User: The target is the dihydrolipoyllysine-residue acetyltransferase component of a bacterial pyruvate dehydrogenase complex.

Target sequence: MMVTVKLPKLGELAEMAVLLEWRCAPGDVVVEGQALAEMETDKVTTDLPSPVAGKVVELLAGIDDEMTVGDPLLRIDTA

Starting nanobody, numbered sequentially along the chain: QVQLVESGGGLVQAGGSLRLSCAASGSISSFYTMGWYRQAPGKERELVAAITFAGSTEYADSVKGRFTISRDNAKNTVYLQMNSLKPEDTAVYYCNFEDYVSESPGPGPDTYWGKGTPVTVSS

Co-folded model of the target and the binder:
Amino acid sequence: MMVTVKLPKLGELAEMAVLLEWRCAPGDVVVEGQALAEMETDKVTTDLPSPVAGKVVELLAGIDDEMTVGDPLLRIDTA
Amino acid sequence: QVQLVESGGGLVQAGGSLRLSCAASGSISSFYTMGWYRQAPGKERELVAAITFAGSTEYADSVKGRFTISRDNAKNTVYLQMNSLKPEDTAVYYCNFEDYVSESPGPGPDTYWGKGTPVTVSS
Repeated sequence: MMVTVKLPKLGELAEMAVLLEWRCAPGDVVVEGQALAEMETDKVTTDLPSPVAGKVVELLAGIDDEMTVGDPLLRIDTA
Repeated sequence: QVQLVESGGGLVQAGGSLRLSCAASGSISSFYTMGWYRQAPGKERELVAAITFAGSTEYADSVKGRFTISRDNAKNTVYLQMNSLKPEDTAVYYCNFEDYVSESPGPGPDTYWGKGTPVTVSS
């Protein structure tokens, strides 16, 4: 099953985040909770954990992109 | 995919308290926000309170200090404790679930609503 992971609300009142670094690539197999990316919100840096297990198919955002809650981040093929 | 079951509404006198519950079931293993909206007759639906998967909370200004949202992760249930109720709080209260993991490739979460639970606060 193919899913799109979208930017969730990462903190109180945080409507935006900046993608600082990807910690995965297309073809990678990830588990739930595995760090997928480093994000910055309100000058706080945090890892974005994978919400599902599966194979990374596509990265939809670029390094330094300013993103809004709900913006697509990546696609994962769940087993 | 997500089913929401609300409970706890009813009639209460001003100054009283109620506790709303919303249990979510179905495909729940993702980034989500759960919360409560309300709609009074003749008004638009408005946010009351929300809680994210990470535990961050948000409240409408009109309920701050009186209402508390909380979550029981083991039961996939959120609660709205409503204290110091006023007649202005009279509305239908709707549970909301936003899932940030979606089969849809476009922006925005998958959104689910409860059927609503009426709350009447009499003076």

Expert: All structures and binding changes discussed here are a model's predictions, not experimental observations.

User: What does the first trial, S56V+V101S+G106S, do?

Expert: It scores below the starting design, which remains the incumbent. In CDR3, V101 lies against target V3 and P51, whereas the smaller, polar serine keeps only P51. V56 in CDR2 adds contact with target E12, and S106 preserves the backbone hydrogen bond to target K6. Lost hydrophobic contact may be the cost, but no substitution is isolated.

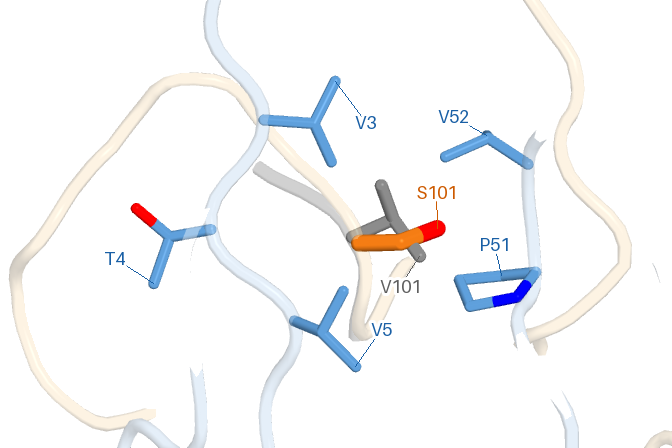
V101S near target V3 and P51, with the old side chain gray, the new one orange and target residues blue. Throughout, dashed lines are the polar contacts of just the one model drawn; the text follows the consensus of the predictions, so the two can differ.

User: How about S30T+S56K+V101K?

Expert: The calculation strongly disfavors it. T30 in CDR1 gains a hydrogen bond to target E32, and K56 still meets target G11. K101 keeps valine's partners and reaches target V52 too, but brings a charge to a nonpolar patch, which may outweigh the added contacts.

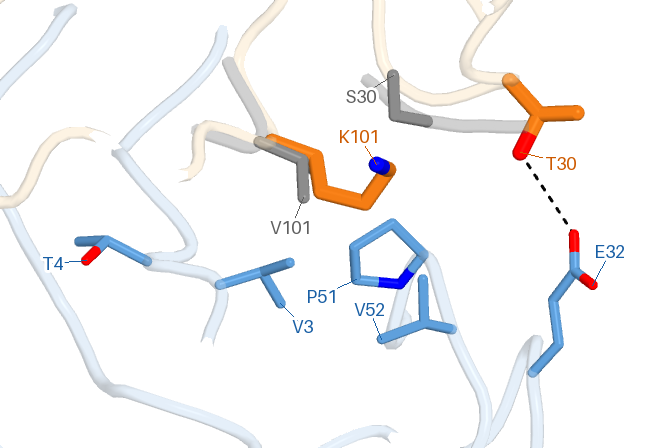
V101K and S30T with target V3, E32, P51 and V52.

User: And S29D+Y100R?

Expert: This is far less likely to bind, by the model. No reliable pose emerges, so the new contacts are unknown. Binder S29 has no stable partner to lose, while Y100 in CDR3 nestles against target K6, P8, V69 and G70. I suspect that arginine, positively charged like K6, is a poor substitute for that ring.

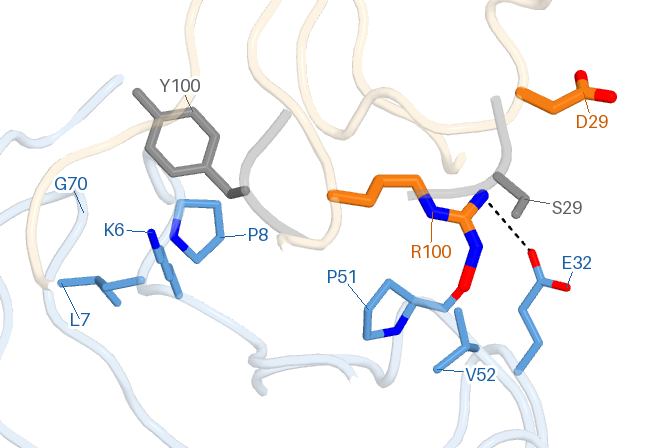
Y100R and S29D with target K6, P8, E32 and V52.

User: What happens with F53W+Y100H+P107A?

Expert: The predicted effect is negative. H100 keeps the backbone pairing with target K6 and hydrogen-bonds to the L7 backbone, but its smaller ring gives up V69 and G70. W53 in CDR2 adds contact with target P49 and a hydrogen bond to the K9 backbone, while A107, like the proline, only grazes the target. The shorter reach at 100 is a plausible cause.

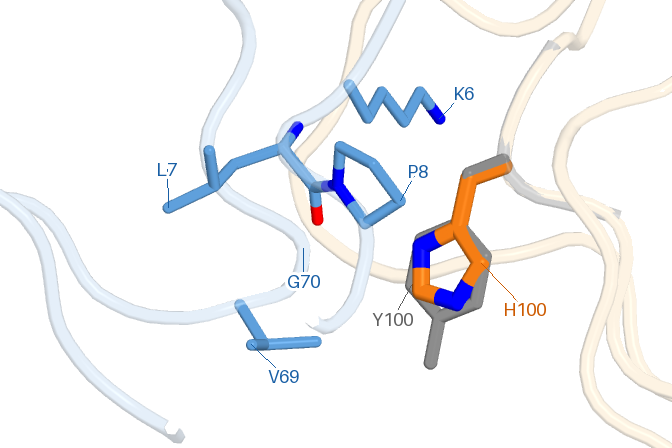
Y100H with target K6, L7, P8, V69 and G70.

User: What about P105D alone?

Expert: It is predicted to be tolerated, scoring level with the incumbent, and is not kept. This CDR3 proline only brushes the target, whereas aspartate forms a hydrogen bond to target T4 and a salt bridge with R75. Perhaps the cost of shedding water and losing proline's rigidity offsets those bonds.

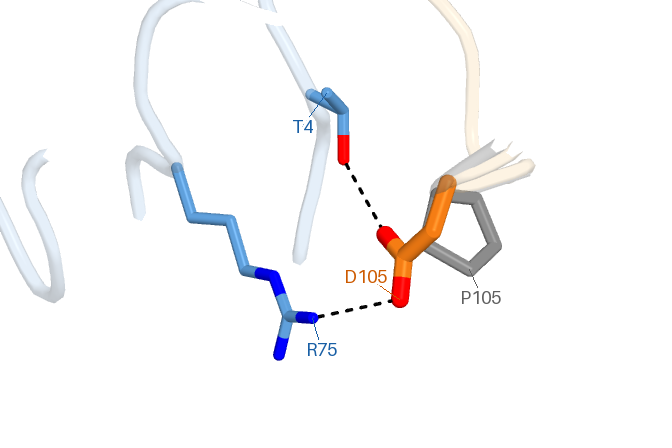
P105D with target T4 and R75.

User: What does F31V do?

Expert: It is predicted to be severely damaging. In CDR1, F31 spans a hydrophobic patch of target V5, P8, L48, P49 and P51. Valine retains only P8 and P51, and the salt bridge from binder E58 to target K9 also disappears. This short, branched side chain seems unable to reach far enough into the patch.

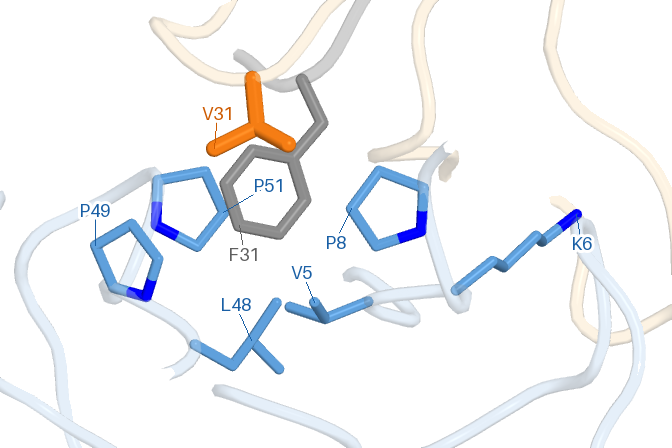
F31V with target V5, P8, L48, P49 and P51.

User: And F31L?

Expert: This scores above the starting design and becomes the incumbent. Leucine gives up target V5 and P8 but holds L48, P49 and P51, and binder F53 now touches P49 too. Leucine reaches farther than valine and is less bulky than phenylalanine, so it may let the neighboring loops settle better. Fit appears to matter more than the number of partners.

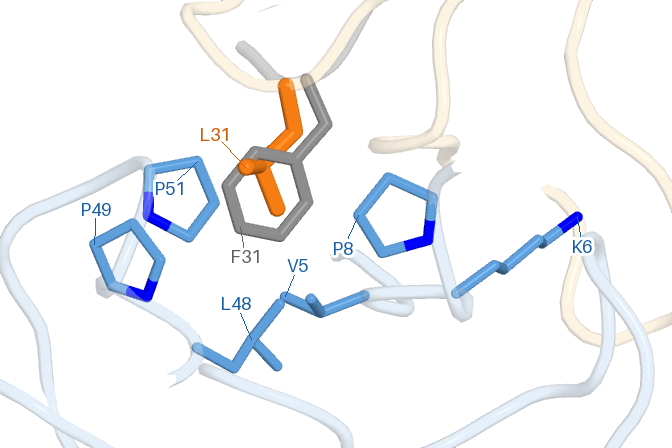
F31L with target V5, P8, L48, P49 and P51.

User: With L31 in place, how does S30W+Y100S+G108S fare?

Expert: It falls far below the incumbent. S100 still pairs with the target K6 backbone, but of the surface that tyrosine covers, only P8 remains. W30 gains contact and a backbone hydrogen bond at target P51, and S108 keeps glycine's bonds to K6 and G70. The missing ring is the likeliest explanation, though binder E58 also loses its salt bridge.

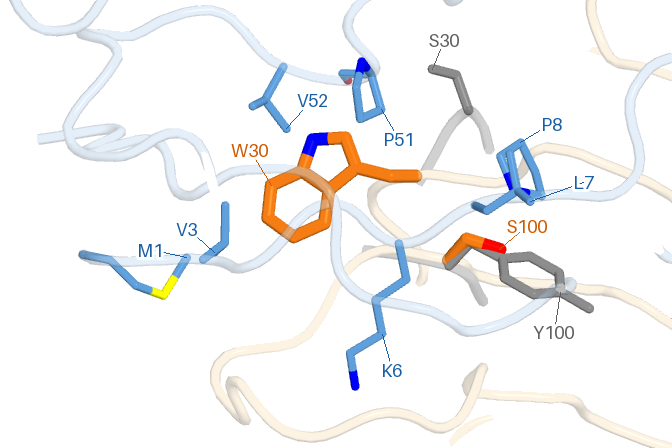
Y100S and S30W with target K6, L7, P8 and P51.

User: What about E58K+Y100R+P105A?

Expert: Binding is much less likely, by the model, which cannot place this variant with confidence. E58K in CDR2 reverses the charge that pairs with target K9, Y100R again removes the ring beside K6, and P105A alters a marginal contact. Added positive charge near these target lysines could be responsible.

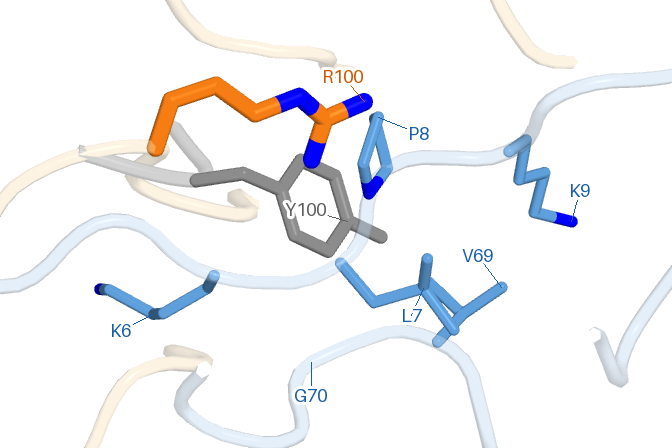
Y100R with target K6, P8, K9, V69 and G70.

User: And F53R+Y100I+V101Y?

Expert: The predicted effect is strongly negative, and no trustworthy pose is available to explain it. In the incumbent, F53 meets target P8, L10 and P49, Y100 covers the area around K6, and V101 meets V3 and P51. All these largely nonpolar contacts face a change of charge or shape together, so blame cannot be assigned.

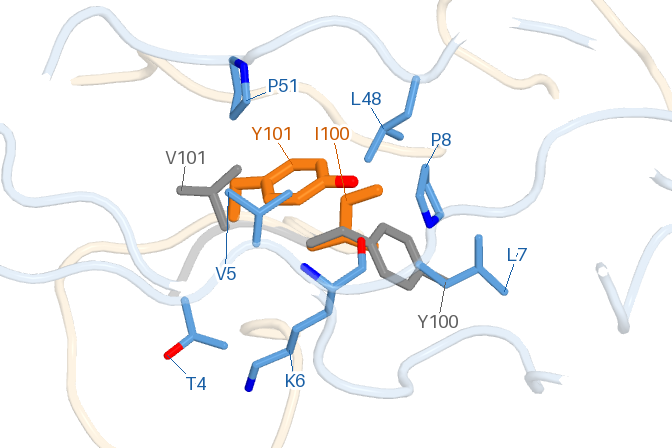
Y100I and V101Y, laid onto the incumbent's pose, with target K6, P8, L48 and P51.

User: How does S30E+L31Y+G106S compare?

Expert: The calculation disfavors it. Y31 reaches target V5 and P8 and hydrogen-bonds to the P49 backbone, but binder F53 loses L10 and P49. E30 puts a negative charge near target E32, while S106 keeps its bond to K6. Either charge repulsion or crowding by the larger ring could contribute.

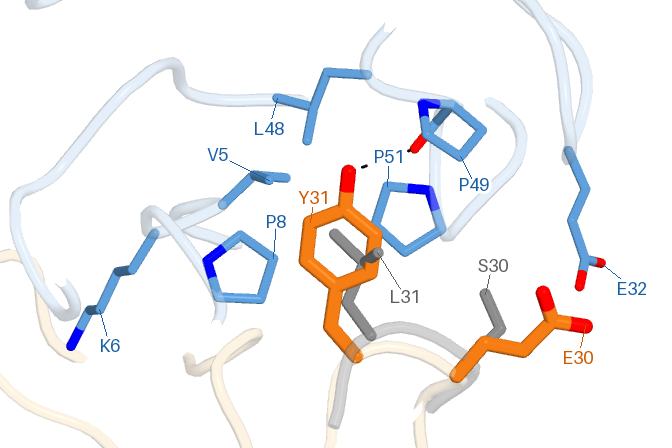
L31Y and S30E with target V5, P8, E32 and P49.

User: What does S102H do alone?

Expert: It scores far below the incumbent. Histidine preserves this CDR3 position's backbone pairing with target T4 and adds contact and a hydrogen bond with K6. Target K9 switches its salt bridge from binder E58 to E98. These contacts do not explain such a large drop, though the ring might crowd the loop around K6.

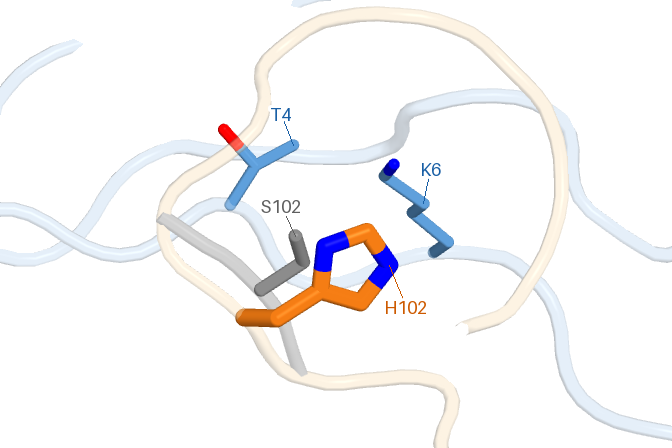
S102H with target T4 and K6.

User: What about T52I+T57D+G108F?

Expert: It is predicted to be highly damaging. In CDR2, I52 still touches target K9, D57 loses a faint contact with E12, and neighboring S56 leaves G11. F108 keeps the backbone bonds to target K6 and G70 without gaining a partner. The contacts reveal little, but replacing glycine may strain CDR3.

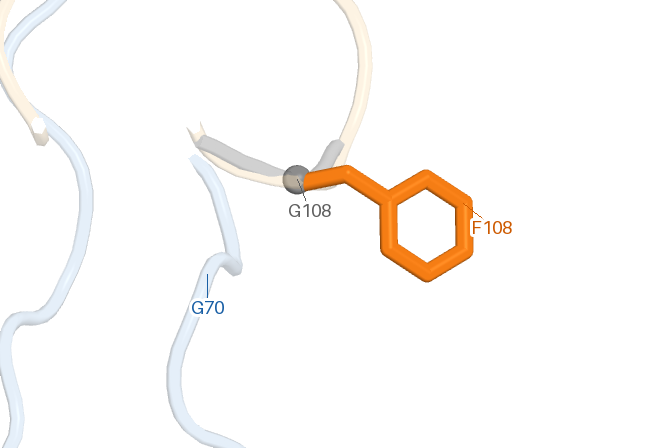
G108F with target G70.

User: And T52N+A54L+P105D?

Expert: The calculation favors this trial, and all three substitutions join the incumbent. Where T52 simply rests against target K9, asparagine's amide hydrogen-bonds to the backbone of K9 and L10, and the residue touches L13. L54 reaches target L10, giving a hydrophobic contact that alanine lacks. D105 pairs with target R75, and binder E98 replaces E58 as K9's partner. Since P105D alone is neutral in the starting design, the CDR2 pair may supply the gain, but neither is isolated.

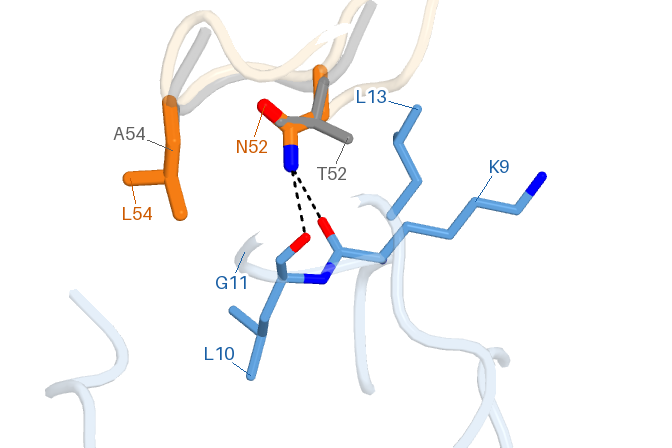
T52N and A54L with target K9, L10, G11 and L13.

User: From there, what does L31F+T33I+G106S do?

Expert: The predicted effect is large and negative. F31 regains its broad footprint, yet binder F53 loses target L10. I33 in CDR1 touches target K9 as threonine does, but lacks the hydroxyl, and the salt bridge from binder E98 to K9 disappears. S106 keeps its backbone bond. The result fits a preference for leucine at 31, though the other substitutions may share the cost.

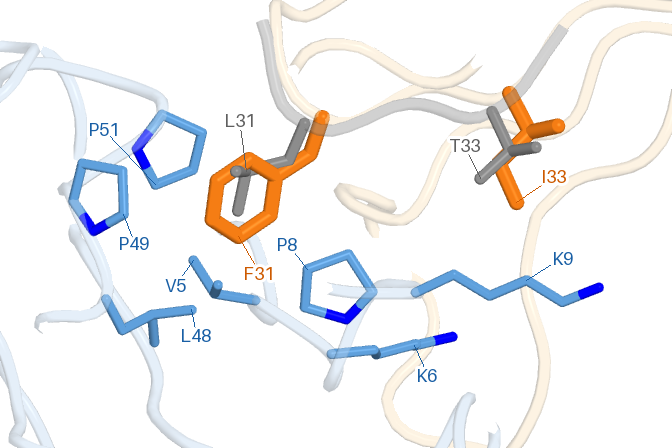
L31F and T33I with target P8, K9, L48, P49 and P51.

User: How about Y100T+D105E?

Expert: The model makes it much less likely to bind. T100 stays against target K6, L7 and P8 and adds a hydrogen bond to the K6 backbone, but cannot reach V69 or G70. E105 preserves the salt bridge with target R75, so suspicion falls mainly on the loss of tyrosine.

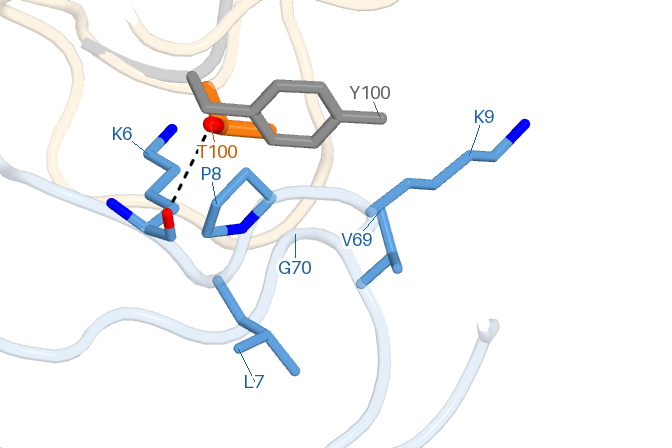
Y100T with target K6, L7, P8, V69 and G70.

User: And S29Y+F53W?

Expert: This is predicted to be advantageous and becomes the incumbent. Y29 reaches target V52 from a CDR1 position that had no steady partner. W53 keeps target P8 and P49, binder L31 gains P8, and both W53 and L54 lose contact with L10. The extra hydrophobic coverage may explain the gain, though the two contributions cannot be separated. F53W also appears in an earlier, disfavored trial, so its value may depend on its companions.

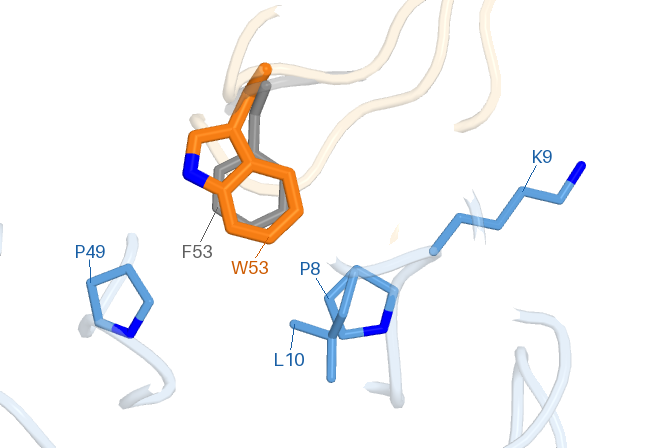
F53W with target P8, K9, L10 and P49.

User: Which design is best overall?

Expert: The incumbent, carrying S29Y+F31L+T52N+F53W+A54L+P105D, scores far above the start and has a confidently predicted interface.

Its sequence is: QVQLVESGGGLVQAGGSLRLSCAASGSIYSLYTMGWYRQAPGKERELVAAINWLGSTEYADSVKGRFTISRDNAKNTVYLQMNSLKPEDTAVYYCNFEDYVSESDGPGPDTYWGKGTPVTVSS

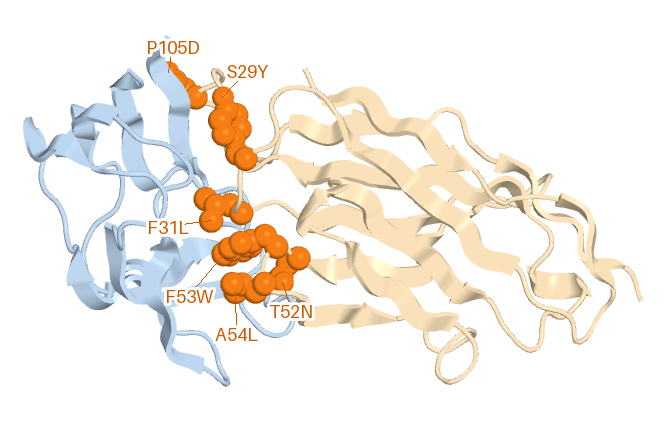
The final complex, with the target pale blue, the binder pale orange and side chains that differ from the start as orange spheres.

User: What does this target want from a binder?

Expert: The predictions favor a CDR3 that pairs with the target backbone, at K6 through Y100, T4 through S102 and G70 through G108. They favor tyrosine at 100, reaching from target K6 across to V69 and G70, nonpolar valine at 101 and small serine at 102. Every trial replacing Y100, V101, G106 or G108 scores lower, although always alongside other substitutions.

For the hydrophobic surface around target P8, L48, P49 and P51, leucine at binder position 31 has the most direct support. The best design flanks it with aromatic Y29 and W53. It also offers an amide, N52, to the target K9 and L10 backbone, and acidic E98 and D105 to target K9 and R75, although D105 alone brings no predicted gain.

The calculations argue against valine at 31 and histidine at 102. Less directly, they caution against positive charge near target K6 and K9, polar residues at 101 and an acid facing target E32. Extra hydrogen bonds do not reliably improve predicted binding, especially when hydrophobic fit is lost with them.